# Substitutions in a minibinder against a peptidase C39-like domain

A tryptophan on a loop was the most distinctive residue of this site on a peptidase C39-like domain-containing protein. The same loop carried a serine, an aspartate and several hydrophobic residues, and nearby strands presented aromatic rings and a lysine. All complexes were modelled, so every contact and ranking below is a prediction rather than a measurement.

Target sequence: MFAKATILISALLSATLAYPLFKQCDSAWGNNQLGTSSVTICKAGCLMSSMSMIINDCHKTIDGKASNPGTLNAWLRGHGGYVSGDLFVWGSVAPFGLSFVGFSSNDADIKNHFNQGHAVILNVNKGGHYVLMTGHSSSGYNAEVVKAGIYKRPAGCSSVLATVQSEAFLE

Starting binder, 69 residues: QFDLSAFGMTEEEIDEFIEFLEKNPDKYDEEVKKFLDELKKREGRQFAQQAYMNLEELRSFLRALREAQ

A model of the two together, with the target as the first chain:
């Protein structure tokens, strides 16, 4: 009596997008007024700074300059990119080819959007912070996520979805 | 679908606000700005940005309801 060996291939799939990273408090822009408010990009610009990285990765210029927190902030100020002085308008970046899909608080839905190559901005730390989603495993995230804002990216962005497979193994 | 209770509104206040916005879509931007201005003063910028996420979800929902009519 010969039992066939059952091979269970269990792979932990990790998916990543490698964005350019700008320091929110970089001396080049960190002391700039965020929108029209009394706070600076350094103090409160994490959401806008995350957006500037996505735009830069997609090679979209802002008034003929590379996208960064300084150039995006200045552009948003003149193009309806803020409400109440410094609250980022999620749809304002459509001119850069970023199509706002909407929000999700469902872990599987967020991962599915990321796996389609969409740009995902995560709201974390009980709502106190915003970060770019740069990766996940099939089982979870690196941070406690409250909600995500999701954008379809235009063609030609430098970051492409990379799947990092952990070692496949036999039972 | 929309959780505004975390921002200091009672269930009645939420229902009244949603009903008003549903019946007055042309006033949505004005009312959202008023709400966010007040919330930012009271609770700070972080809460106001988070509330704005929830209000933009509400806008999408109300638009979909109107188009289904």
């Amino acid at each position: 009596m010969f039992a066939k060996a059952t091979i269970l291939i269990s792979a932990l799939l990790s998916a990543t997008l490698a964005y350019p990273l700008f320091k929110q408090c970089d001396s080049a822009w960190g002391n700039n007024q965020l929108g029209t408010s009394s706070v600076t990009i350094c103090k409160a610009g994490c959401l806008m700074s995350s957006m500037s990285m996505i735009i830069n990765d997609c090679h979209k210029t802002i008034d003929g300059k590379a996208s960064n927190p300084g150039t995006l902030n200045a552009w948003l100020r003149g193009h309806g990119g803020y409400v109440s002085g410094d609250l980022f308008v999620w749809g304002s970046v459509a001119p850069f080819g970023l199509s706002f899909v909407g929000f999700s608080s469902n872990d599987a839905d967020i991962k599915n959007h990321f796996n389609q190559g969409h740009a995902v901005i995560l709201n974390v730390n009980k709502g106190g912070h915003y970060v770019l989603m740069t990766g996940h495993s099939s089982s979870g995230y690196n941070a406690e996520v409250v909600k995500a804002g999701i954008y379809k990216r235009p063609a030609g962005c430098s970051s492409v979805l990379a799947t990092v497979q952990s070692e496949a193994f036999l039972e | 679908q929309f959780d505004l209770s975390a921002f200091g509104m009672t269930e009645e206040e939420i229902d009244e606000f949603i009903e008003f916005l549903e019946k007055n879509p042309d006033k949505y931007d004005e009312e959202v700005k008023k709400f966010l201005d007040e919330l930012k003063k009271r609770e700070g910028r972080q809460f106001a940005q988070q509330a704005y996420m929830n209000l933009e979800e509400l806008r999408s929902f109300l638009r979909a309801l109107r188009e289904a009519q």

In the starting design, the binder's second helix lay against the target loop from Val83 to Leu87. Its third helix met Ala44 and the same loop, including Trp90, and reached Phe103, Tyr130 and Lys147 on the strands.

## Trial 1: Leu36 to Asp, Asp37 to Asn, Glu56 to Ala

With these three substitutions, the binder ranked far worse than the starting design and could not be placed reliably. Leu36 had rested on the target's Leu87, Asp37 had hydrogen-bonded to Ser84, and Glu56 had touched Phe103. A carboxylate beside Leu87 may have been costly, but the substitutions were not tested separately.

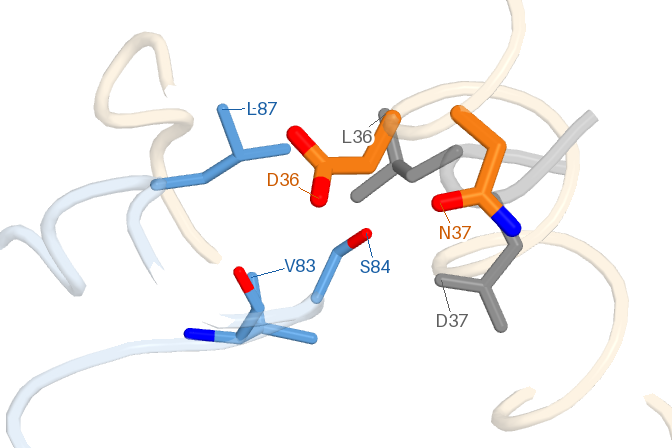
Leu36 to Asp and Asp37 to Asn, overlaid on the earlier pose, with old side chains gray, new ones orange and target Val83, Ser84 and Leu87 blue. Each close-up shows one of several predicted models, with close polar atoms joined by dashes; the text counts only contacts that most of the models share.

## Trial 2: Gln49 to Met, Tyr52 to Lys, Glu57 to Val

This variant ranked far worse, with no dependable pose. Gln49 had hydrogen-bonded to the backbone of target Phe88, Tyr52 had covered Val83, Phe88 and Val89, and Glu57 had formed a salt bridge with Lys147. Methionine and valine could not replace those polar interactions, and lysine brought charge to a hydrophobic patch. Any of these could have contributed.

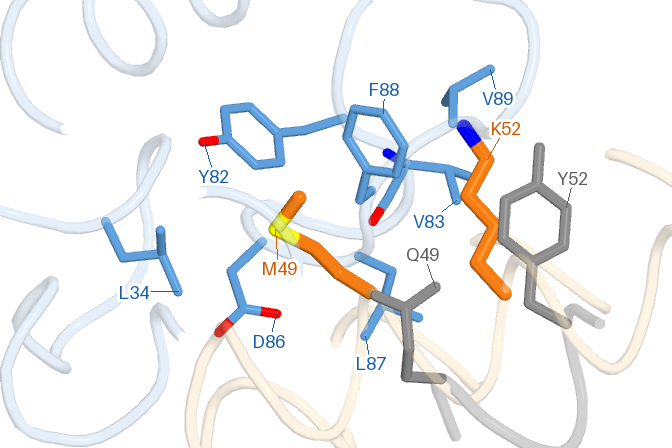
Gln49 to Met and Tyr52 to Lys, overlaid on the earlier pose near target Val83, Leu87, Phe88 and Val89.

## Trial 3: Lys40 to Leu

Leucine at binder position 40 ranked worse, and its docking was uncertain. The lysine had donated a hydrogen bond to the backbone of target Ser84 and paired with Asp86. Leucine could do neither, which suggested that this polar stretch of loop needed a polar partner.

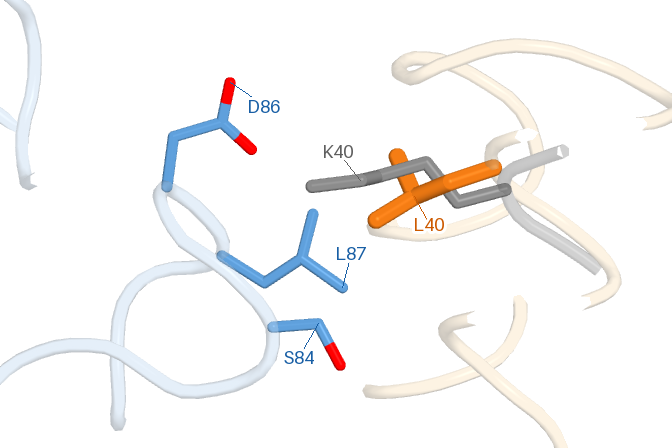
Lys40 to Leu beside target Ser84, Asp86 and Leu87.

## Trial 4: Leu36 to Met, Lys40 to Thr, Glu57 to Ile

The three together ranked far worse and gave no trustworthy complex. Methionine kept position 36 hydrophobic, but threonine was probably too short to reach target Ser84 and Asp86, and isoleucine could not pair with Lys147. Their separate costs remained unknown.

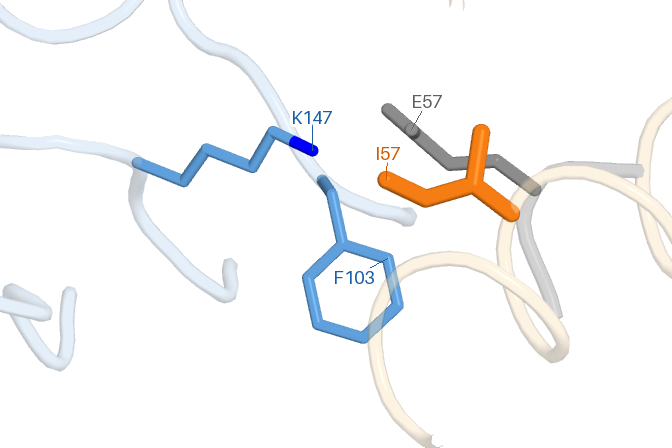
Glu57 to Ile near target Phe103 and Lys147.

## Trial 5: Gln49 to Ile

On its own, this substitution ranked far worse and left the pose unresolved. The glutamine had lain against target Leu87 and Tyr130 while hydrogen-bonding to the Phe88 backbone. Isoleucine, branched and nonpolar, probably lacked both the reach and the bonding group that this spot required.

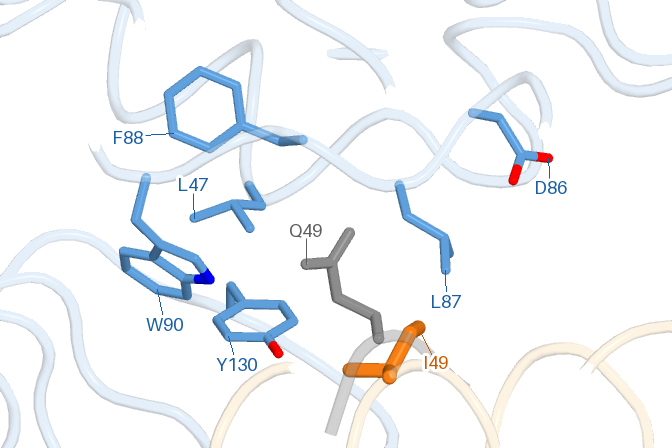
Gln49 to Ile among target Leu47, Leu87, Phe88, Trp90 and Tyr130.

## Trial 6: Tyr52 to Val

Valine ranked better, and the variant replaced the starting design as the best design so far. The tyrosine had spread over target Val83, Phe88 and Val89, whereas valine touched only Leu87. The binder's Glu56 gained a hydrogen bond to the Trp90 backbone, while Lys33 lost its packing against Val83 and Asn54 its bond to Lys147. The smaller side chain may have let the helix settle more comfortably against the loop.

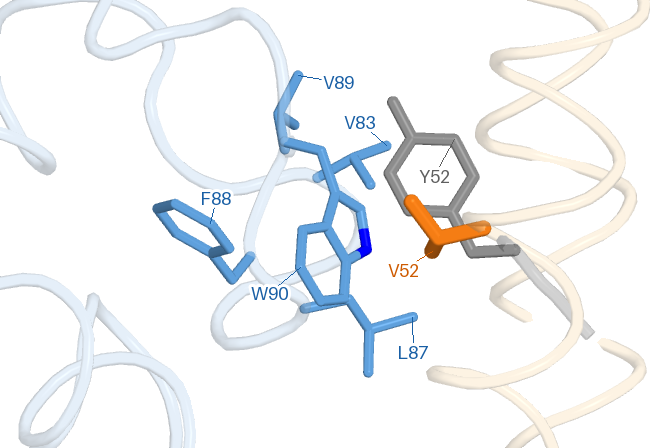
Tyr52 to Val with target Val83, Leu87, Phe88, Val89 and Trp90.

## Trial 7: Asp37 to Asn, Lys40 to Tyr, Glu56 to Ser

Added to the Val52 design, these ranked far worse. Asn37 kept the hydrogen bond to target Ser84. Tyr40 lay along the loop and hydrogen-bonded to Asp86, but without lysine's salt bridge. Ser56 lost the glutamate's hold on the Trp90 and Gly91 backbone, and binder Leu36 came away from Val83 and Leu87. Together, the losses apparently outweighed the new packing.

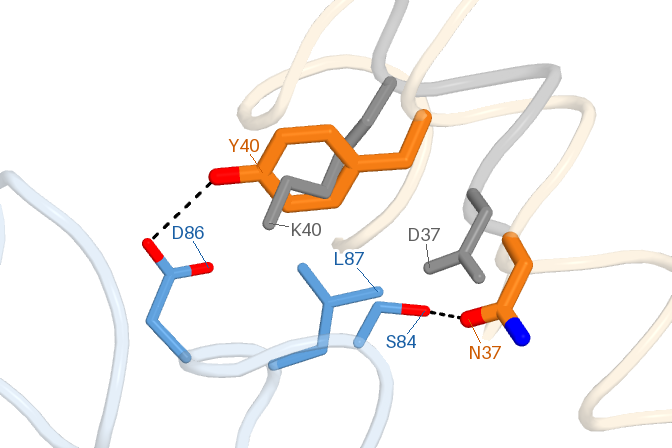
Lys40 to Tyr and Asp37 to Asn beside target Ser84, Asp86 and Leu87.

## Trial 8: Arg45 to Pro, Gln49 to Glu, Glu57 to Gln

This combination ranked far worse, and no convincing pose emerged. Arg45 had bonded to the backbones of target Ala44 and Asp86 and formed a salt bridge with the latter, all beyond proline's ability. Glu49 placed a charge among Leu47, Leu87 and Phe88, while Gln57 removed the charge that had paired with Lys147. No single cause could be identified.

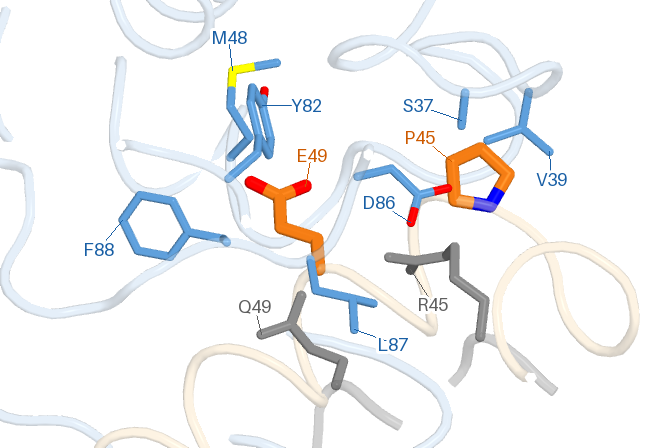
Gln49 to Glu and Arg45 to Pro, overlaid on the earlier pose near target Asp86, Leu87 and Phe88.

## Trial 9: Glu57 to Asp

Shortening this acid made the Val52 design rank far worse. Glutamate had lain against target Phe103 and paired with Lys147, whereas aspartate only grazed Phe100. The binder shifted: its Gln46 found Ala44 and Tyr130, but Met53 left Tyr130 and Lys147, and Glu56 lost its bond to Trp90. In this design, glutamate's extra reach seemed to help hold the helix in place.

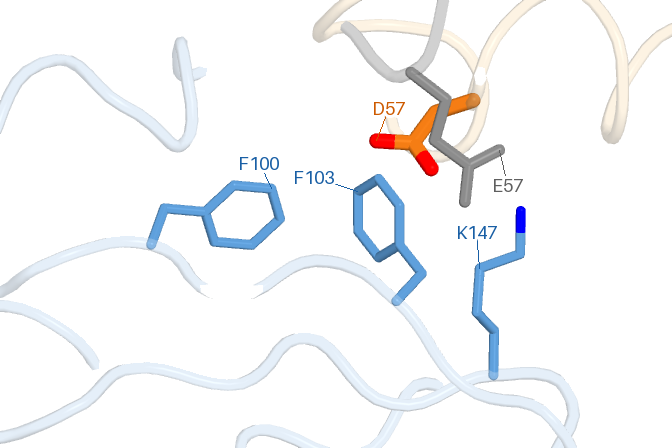
Glu57 to Asp with target Phe100, Phe103 and Lys147.

## Trial 10: Tyr28 to Phe

Removing this hydroxyl left the ranking about the same, so Tyr28 was kept. Neither ring made lasting contact with the target. Elsewhere, binder Gln50 gained a hydrogen bond to Asn123 and Met53 lost contact with Tyr130.

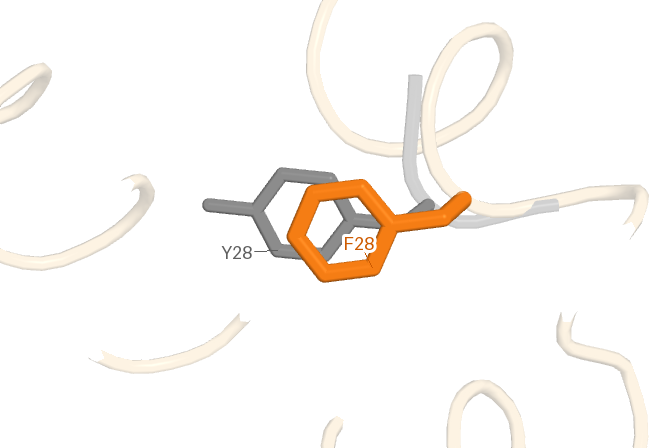
Tyr28 to Phe, with no target residue close enough to draw.

## Trial 11: Ala6 to Pro, Gln46 to Ser, Phe61 to Tyr

The variant ranked better, and all three substitutions were carried forward. Gln46 had rested on target Gly128, while serine only brushed Gly127 and Gly128. Position 6, in a loop, and position 61, on the third helix, had no persistent target contact before or after. The contacts did not explain the gain.

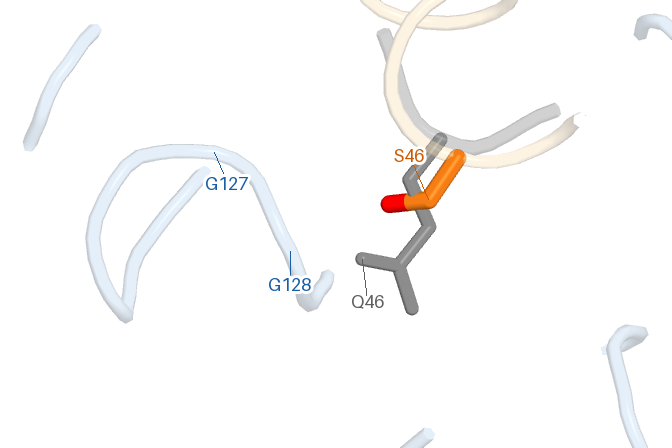
Gln46 to Ser beside target Gly127 and Gly128.

## Trial 12: Phe35 to Leu, Glu56 to Thr, Leu65 to Lys

These substitutions ranked better and joined the best design so far. Only position 56 steadily touched the target. Glutamate had bonded to the Trp90 backbone and lain against Trp90 and Phe103, whereas threonine nestled against Phe100 and Phe103. A compact, uncharged side chain plausibly suited those rings, although Leu35 and Lys65 could have helped through the binder's own fold.

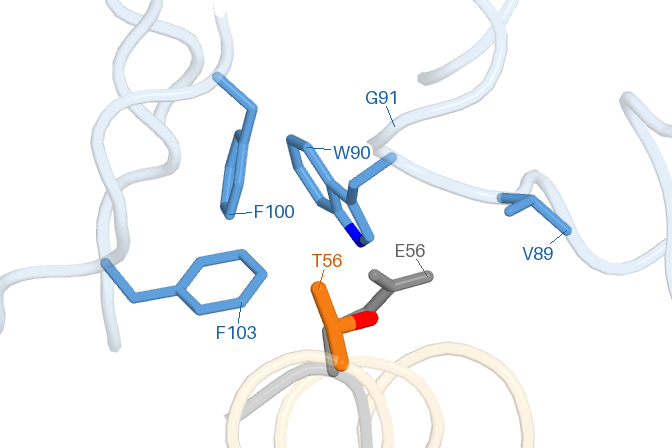
Glu56 to Thr near target Trp90, Phe100 and Phe103.

## Trial 13: Gln50 to His

Histidine ranked about level with the best design so far and was not adopted. It exchanged glutamine's contact with target Gly127 for a hydrogen bond to Asn123, apparently an even trade between polar side chains.

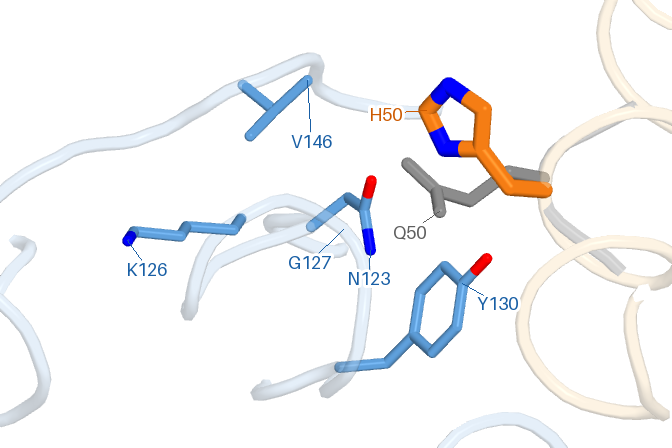
Gln50 to His near target Asn123, Gly127 and Tyr130.

## Trial 14: Leu36 to Glu, Gln49 to Arg, Gln50 to Lys

Introducing these charges gave a variant that ranked far worse and had no reliable placement. Leu36 had covered target Val83 and Leu87, Gln49 had fitted among Leu47, Leu87, Phe88 and Tyr130, and Gln50 had touched Gly127. The largely hydrophobic surroundings of positions 36 and 49 probably accommodated charge poorly, though no substitution was isolated.

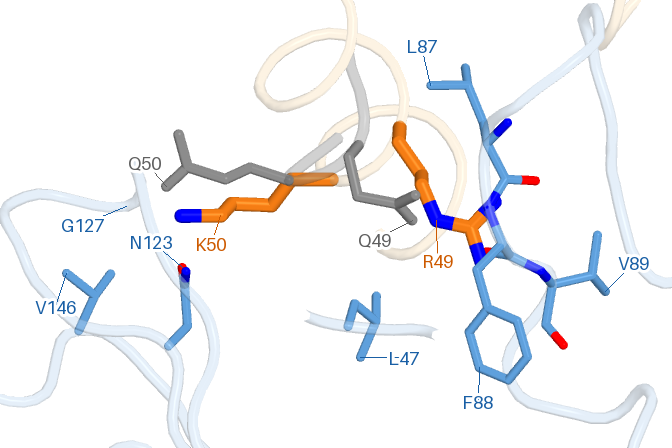
Gln49 to Arg and Gln50 to Lys, overlaid on the earlier pose near target Leu47, Leu87, Phe88 and Gly127.

## Trial 15: Glu57 to Asp

Made in the design carrying Thr56, this substitution ranked about the same, and glutamate stayed. Both acids lay against target Phe103. Unlike in trial 9, Glu57 had no salt bridge with Lys147 to lose, which may explain why shortening it now mattered so little.

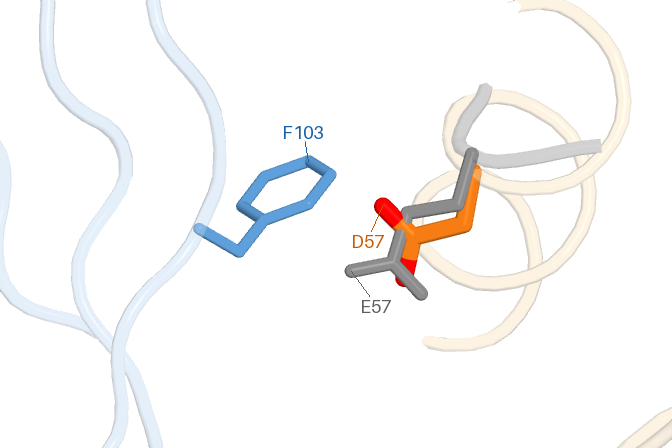
Glu57 to Asp beside target Phe103.

## Trial 16: Lys33 to Glu, Met53 to Gln, Thr56 to Glu

The resulting binder ranked far worse. Met53 had spanned target Trp90, Phe103, Asn123, Tyr130 and Lys147, whereas glutamine met only Trp90, Phe100 and Phe103. Glu56 left the phenylalanines for Val89, and binder Glu57 lost Phe103. Glu33 gained a bond to the Ser84 backbone, but that apparently could not offset the looser packing on the strands.

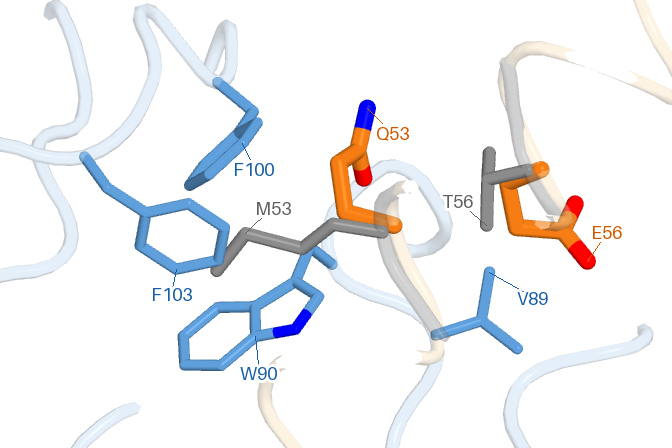
Met53 to Gln and Thr56 to Glu near target Val89, Trp90, Phe100 and Phe103, with the old binder overlaid on the new pose.

## Trial 17: Thr56 to Leu

The binder ranked far worse with leucine here. It lay against target Trp90 instead of Phe100 and Phe103, and the neighbouring Glu57 also lost Phe103. Greater hydrophobicity was not enough, and leucine may have been too bulky for threonine's place against the rings.

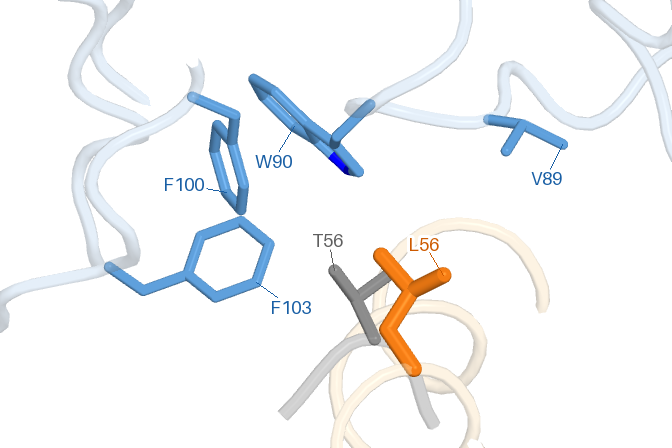
Thr56 to Leu near target Trp90, Phe100 and Phe103.

## Trial 18: Met53 to Leu

Although chemically conservative, this substitution ranked far worse. Leucine touched only target Phe100 and Phe103, giving up Trp90, Asn123, Tyr130 and Lys147. Binder Gln50, Thr56 and Glu57 lost contacts too. Methionine's long, flexible, unbranched chain probably reached between loop and strands in a way that leucine could not.

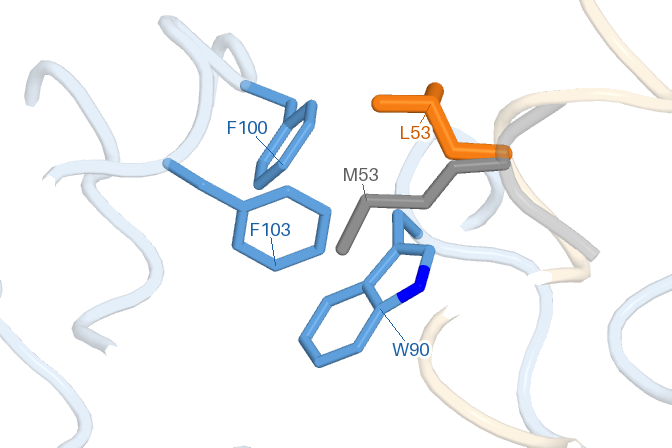
Met53 to Leu near target Trp90, Phe100 and Phe103, with the old binder overlaid on the new pose.

## The final design

The best design overall came from trial 12 and carried Pro6, Leu35, Ser46, Val52, Thr56, Tyr61 and Lys65. It ranked far better than the start, and its interface was predicted with confidence.

Final sequence: QFDLSPFGMTEEEIDEFIEFLEKNPDKYDEEVKKLLDELKKREGRSFAQQAVMNLTELRSYLRAKREAQ

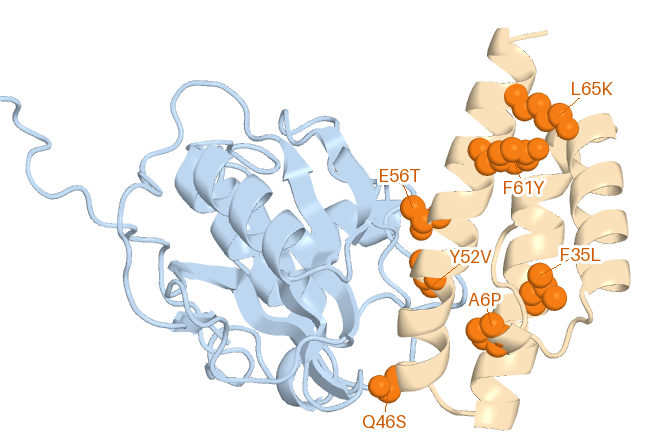
The final complex, with the target pale blue, the binder pale orange and side chains that differ from the start as orange spheres.

## What this target wants from a binder

Along the target's loop, the predictions favored polar partners for Ser84 and Asp86, supplied by binder Asp37, Lys40 and Arg45, and modest hydrophobic side chains around Leu87, supplied by Leu36, Ala48 and Val52. Of these, only Lys40 and Val52 were supported by single substitutions. Binder position 49 favored glutamine, which fitted among hydrophobic residues while bonding to the Phe88 backbone.

Toward the strands, the predictions favored flexible methionine at binder position 53, between Trp90, Phe103 and Tyr130, and compact threonine at 56, against Phe100 and Phe103. Position 50 accepted glutamine or histidine. Position 57 accepted either acid in the final design, but favored glutamate when it paired with Lys147.

The predictions argued against leucine at binder positions 40, 53 and 56, isoleucine at 49 and bulky tyrosine at 52. Charge at 36 or 49 also looked unfavorable, though it was tested only in combinations. Shape and well-placed polar groups appeared to matter more for predicted binding than added hydrophobicity.